Changing a nanobody against a DUF7793 domain-containing protein

The target was a DUF7793 domain-containing protein from Bacteroidota, or possibly one domain of it: MARTKINEKWVDKNNILWIKVIEGVHIDLPSLIEDASVNLQLTKGKKVLALYDARAFFTITEEARDYVRSGILNKTRIATAVVTNKLGIRIIVNFMNRFKKPKTPLKMFGNEKEALYWLKNQ

The binder began as this nanobody: QVQLQESGGGLVQSGGSLRLSCAASRNISPFGLIGWYRQAPGNQRELVASILLDALIVYVDSVKGRFTISRDIAENTVYLQMNSLNPEDTAVYYCKGVELPRGKVEEYWGKGTQVTVSS

Residues are numbered sequentially along each chain, not by an antibody scheme. Every structure and outcome here was computed, and none was measured.

The site centred on a target helix bearing hydrophobic I33, V38 and L40 among polar E34, S37 and Q41. The nanobody's CDR1 lay by S37, its CDR2 brought hydrophobic side chains to L29, I33 and L40, and its CDR3 formed salt bridges with E34 and K5.

Round 1. G32S+V58H came out behind the starting design in the prediction. Binder G32 in CDR1 had grazed target S37 and Q41, while V58 in CDR2 had rested on L29, I33 and Y67. A polar histidine may have suited that hydrophobic patch poorly, but the variant had no reliable placement to inspect.

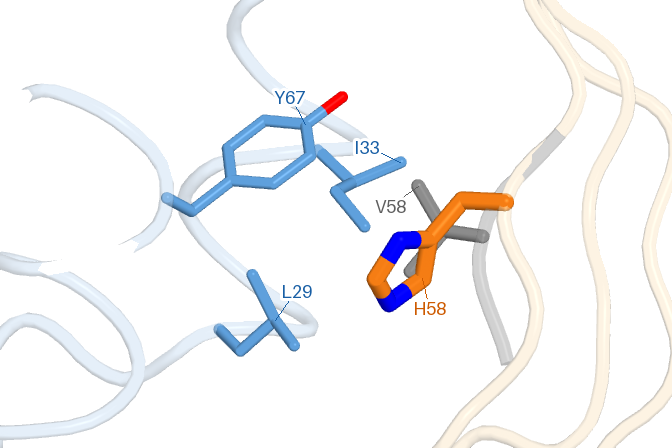
V58H beside target L29, I33 and Y67, with the old side chain gray, the new one orange and target residues blue. Dashes in these pictures mark polar contacts in a single prediction; the text goes by what most predictions agree on, which may be fewer bonds.

Round 2. L33Q+K96N was predicted to diminish binding greatly. Binder L33 in CDR1 had touched target I33 and E34, with a backbone hydrogen bond to S37, and K96 in CDR3 had formed a salt bridge with E34. Neutral asparagine cannot replace that charge pairing, though either change could have been responsible.

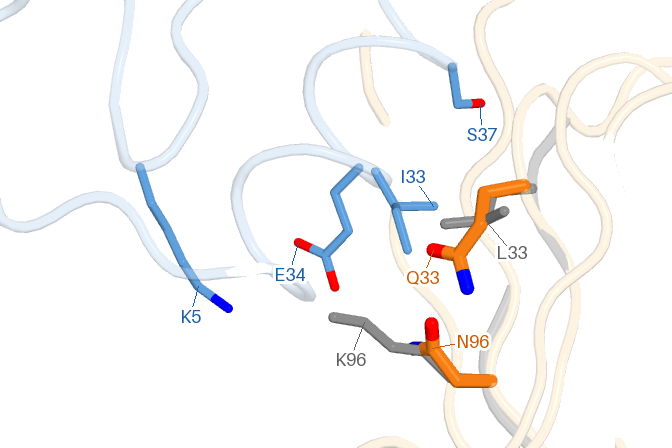
L33Q+K96N laid onto the earlier pose, near target K5, I33, E34 and S37.

Round 3. With L33F+V98A, predicted affinity decreased. Binder L33 and CDR3's V98 had both leaned on target E34. One side chain grew as the other shrank, so crowding and lost packing were both plausible, and the modelled complex was too uncertain to distinguish them.

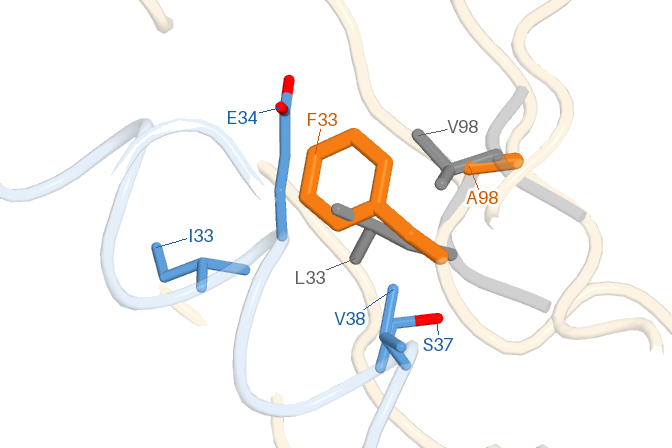
L33F+V98A laid onto the earlier pose, near target I33, E34, S37 and V38.

Round 4. F31W+G32S was predicted to boost binding, and became the best design so far. In CDR1, tryptophan kept phenylalanine's backbone hydrogen bond to target S37 and its packing against L40, K44 and G45, though not Q41. Serine, like glycine, only brushed S37 and Q41. Elsewhere, binder K64 gained a salt bridge with target E63. Neither change could claim sole credit, but V58H now looked the likelier problem in round 1.

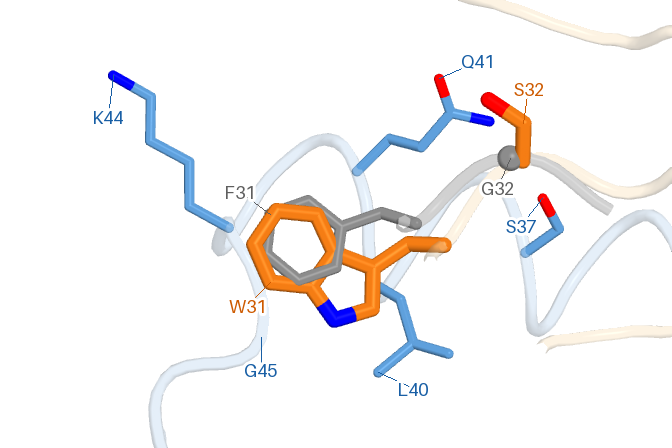
F31W+G32S beside target S37, L40, Q41, K44 and G45.

Round 5. S32E+G103F came out far behind that new design in the prediction. Binder S32 had skimmed target S37 and Q41, and G103 in CDR3 had skimmed M1 and A2. No dependable complex emerged, perhaps because the larger side chains lacked room or the loop needed glycine's flexibility.

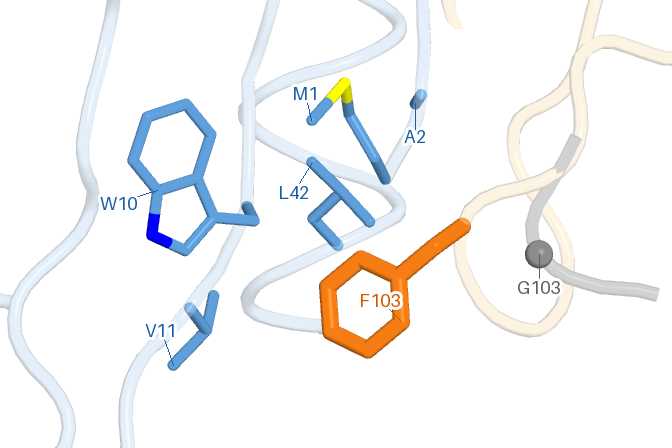
G103F laid onto the earlier pose, near target M1, A2, W10, V11 and L42.

Round 6. W31L+L52I was predicted to be harmless, but offered no gain and was not kept. Binder L31 retained tryptophan's contacts and added target Q41. In CDR2, L52 had covered target I33, A36, S37 and L40, whereas isoleucine reached only S37. The binder also lost K64's salt bridge, but its E107 paired with target K5 and its V58 met Y67, which may have compensated.

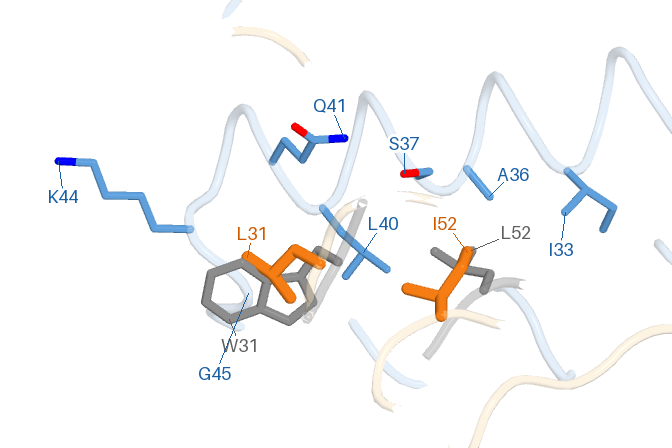
W31L+L52I beside target I33, A36, S37, L40, Q41, K44 and G45.

Round 7. Predicted affinity decreased sharply with L33F+L52I. The two binder leucines had sat against the helix around target I33 and S37, and their replacements could not be placed with confidence. Since L52I had been tolerated in round 6, suspicion fell on the bulky phenylalanine, also present in round 3.

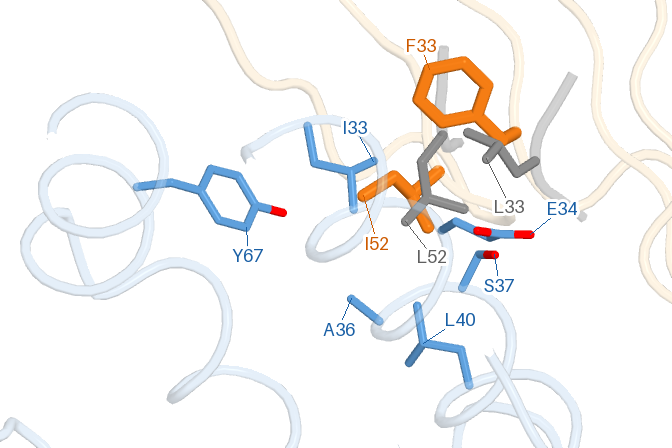
L33F+L52I beside target I33, E34, A36, S37, L40 and Y67.

Round 8. W31L alone came out about level in the prediction, so W31 stayed. Leucine again preserved the backbone hydrogen bond to target S37 and lay against L40, Q41, K44 and G45. An aromatic ring was apparently unnecessary here.

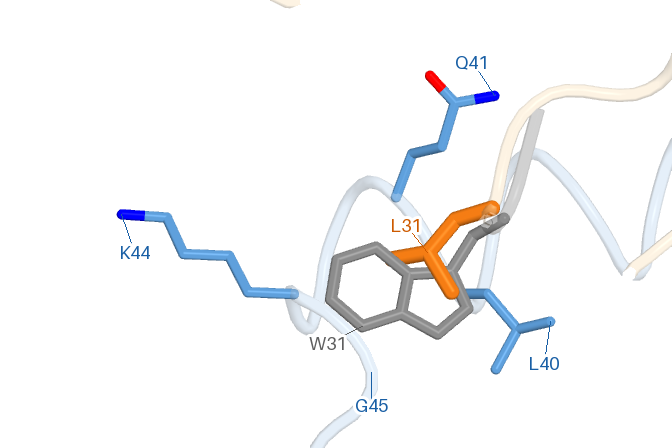
W31L beside target L40, Q41, K44 and G45.

Round 9. V58A+V98K was predicted to be harmful. Binder V58 had contacted target L29 and I33, and V98 had made a backbone hydrogen bond to Q41. The new contacts were uncertain, but alanine may have left the hydrophobic patch underfilled, or lysine may have brought unwelcome length and charge.

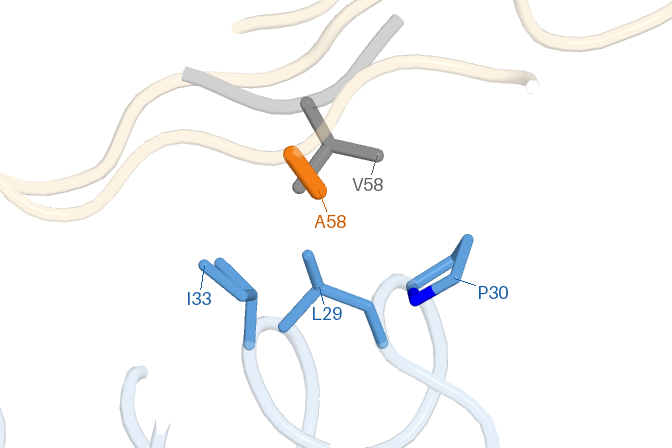
V58A beside target L29, P30 and I33.

Round 10. G103P fell far behind in the prediction. The binder glycine's faint contacts with target M1 and A2 hardly explained so large a loss. Proline restricts the backbone, so one inference, consistent with round 5, was that CDR3 needed a shape that glycine adopts easily.

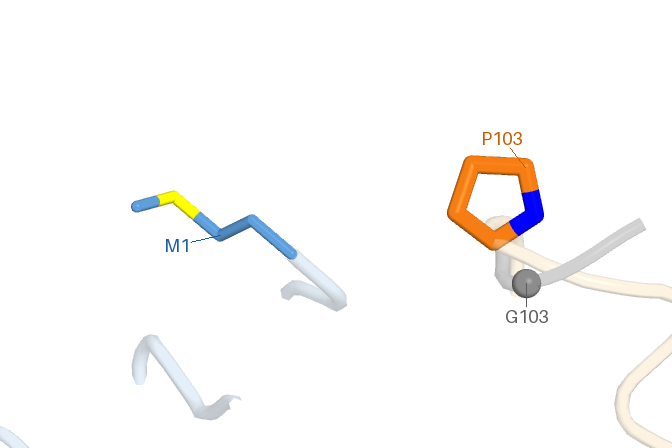
G103P beside target M1.

Round 11. E99R increased predicted affinity and was carried forward. This reversed a charge in CDR3, yet arginine, like glutamate, scarcely reached target Q41. Elsewhere, binder S29 came against Q41, S32 hydrogen-bonded to it, and S50 met target I33. Binder L33 lost its contacts with E34 and S37, and L47 left target P30. The benefit may therefore have been indirect.

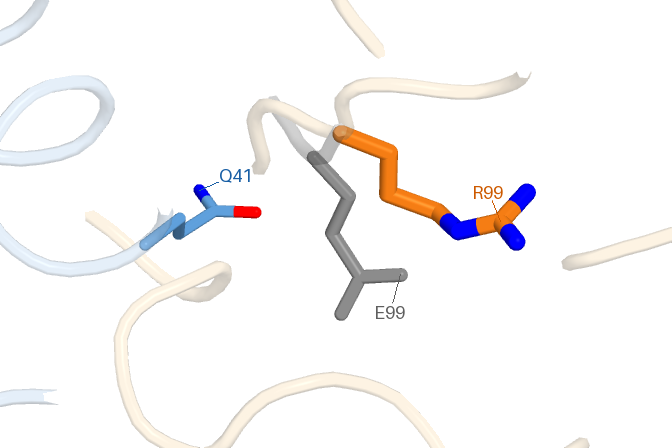
E99R beside target Q41.

Round 12. S50V+L100P was predicted to be very harmful to the best design so far. Binder S50 in CDR2 had touched target I33, and L100 in CDR3 had covered V38, Q41 and L42. Proline could have removed that packing and bent the loop, or branched valine could have crowded I33. No trustworthy structure settled the matter.

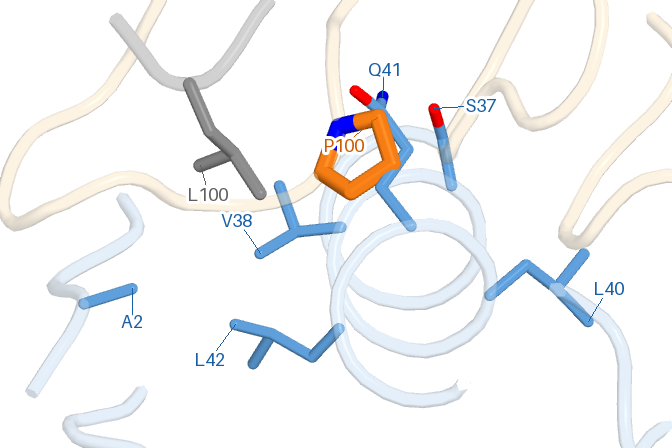
L100P laid onto the earlier pose, near target residues including V38, Q41 and L42.

Round 13. S50E+V58L decreased predicted affinity steeply. Both binder positions had contacted target I33, with V58 also reaching L29 and Y67. Burying a charge there would probably be costly, and leucine might not fit valine's space, but the two effects were not separated.

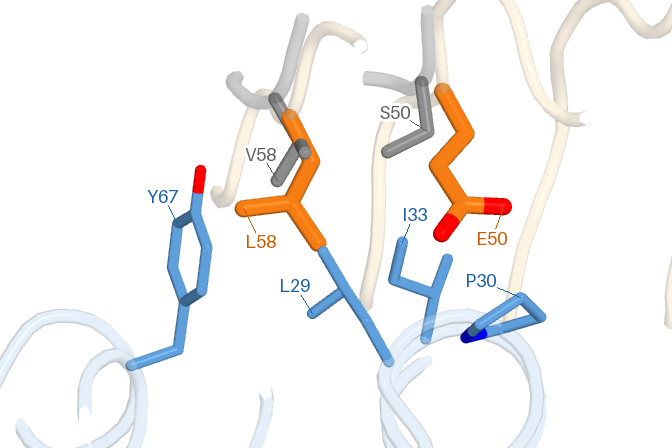
S50E+V58L laid onto the earlier pose, near target L29, P30, I33 and Y67.

Round 14. K96Q by itself was predicted to diminish binding severely. The binder's lysine had paired with target E34, despite lying near positive K5, and with glutamine no convincing complex formed. Glutamine is long and polar but uncharged, so this result, like round 2, suggested that the salt bridge mattered.

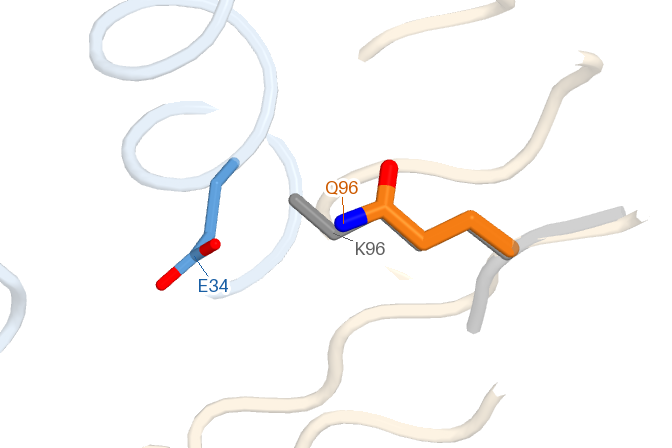
K96Q laid onto the earlier pose, near target E34.

Round 15. The prediction put S50N+L56M far behind. In CDR2, S50 had rested on target I33 and L56 on I72, and the new arrangement was unresolved. Every replacement for S50 had been larger and had fared badly, hinting at limited room, although each came with a second change.

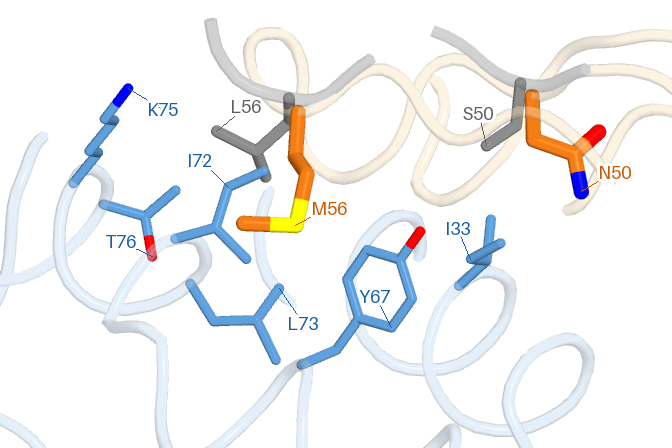
S50N+L56M laid onto the earlier pose, near target I33, Y67, I72, L73, K75 and T76.

Round 16. L33E+R99E was predicted to be helpful, and gave the best design so far. Binder L33 had by then no stable target contact, and glutamate sat near the like-charged target E34. Position 99 returned to its original residue and lost its slight touch on Q41. Binder S32 gained packing on target S37, and framework Y37 on target P30, while framework E46 approached the like-charged E63. Binder S29 let go of Q41, and W31 lost its S37 hydrogen bond and L40 packing. Only L33E distinguished this design from round 4's, which pointed to that change, but the contacts did not explain why it helped.

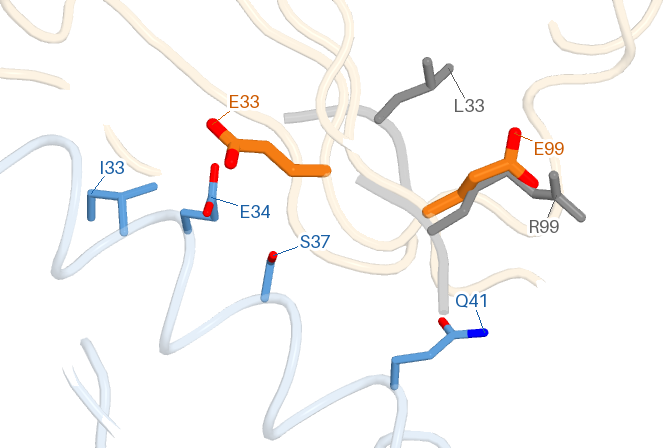
L33E+R99E beside target I33, E34, S37 and Q41.

Round 17. With L52D, predicted affinity decreased greatly. Binder L52 had spanned target I33, A36, S37 and L40, and the variant found no reliable position. Short, charged aspartate presumably gave up that packing and resisted burial against a largely hydrophobic surface.

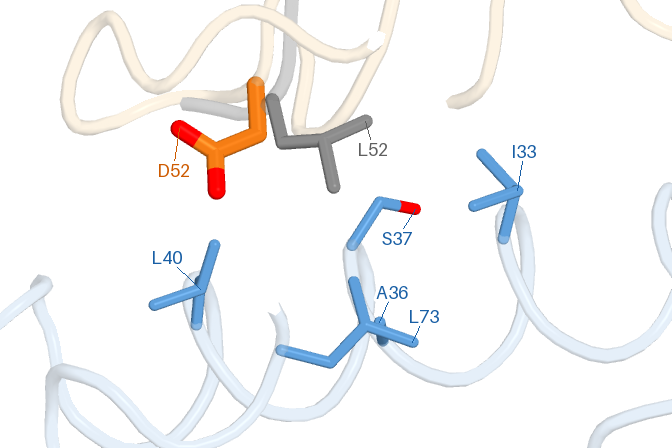
L52D laid onto the earlier pose, near target I33, A36, S37, L40 and L73.

The best design overall was that of round 16, carrying F31W+G32S+L33E. It came out far ahead of the start in the prediction, with a confidently modelled interface: QVQLQESGGGLVQSGGSLRLSCAASRNISPWSEIGWYRQAPGNQRELVASILLDALIVYVDSVKGRFTISRDIAENTVYLQMNSLNPEDTAVYYCKGVELPRGKVEEYWGKGTQVTVSS

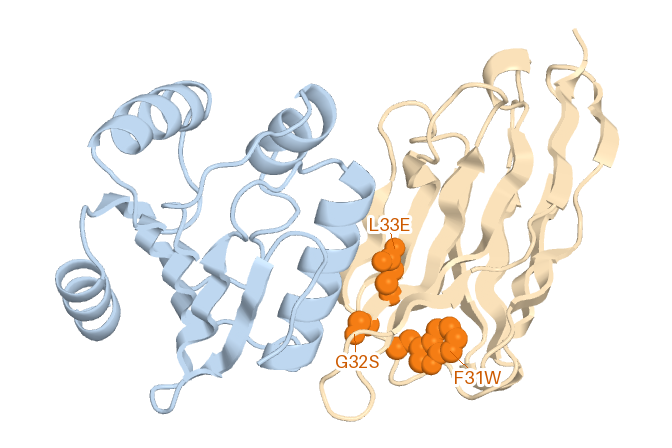
The whole final complex, with the target pale blue, the binder pale orange and the side chains of F31W+G32S+L33E as orange spheres.

So what did this target want? The predictions favored hydrophobic cover for its helix, most clearly from binder L52. In the final model, binder L47 and V58 joined it on target I33, L53 met L40, and L100 and V105 covered V38. They also favored a positive side chain at binder 96, facing target E34, and glycine at 103. Binder E107 supplied another salt bridge, to target K5, but was never changed.

In CDR1, the predictions accepted tryptophan or leucine at 31 alongside serine at 32, and favored glutamate at 33 for reasons that remained unclear. They argued most directly against aspartate at binder 52, loss of the charge at 96 and proline at 103. With less certainty, because those changes came in pairs, they also discouraged phenylalanine at 33, enlarging S50, and replacing V58, V98 or L100.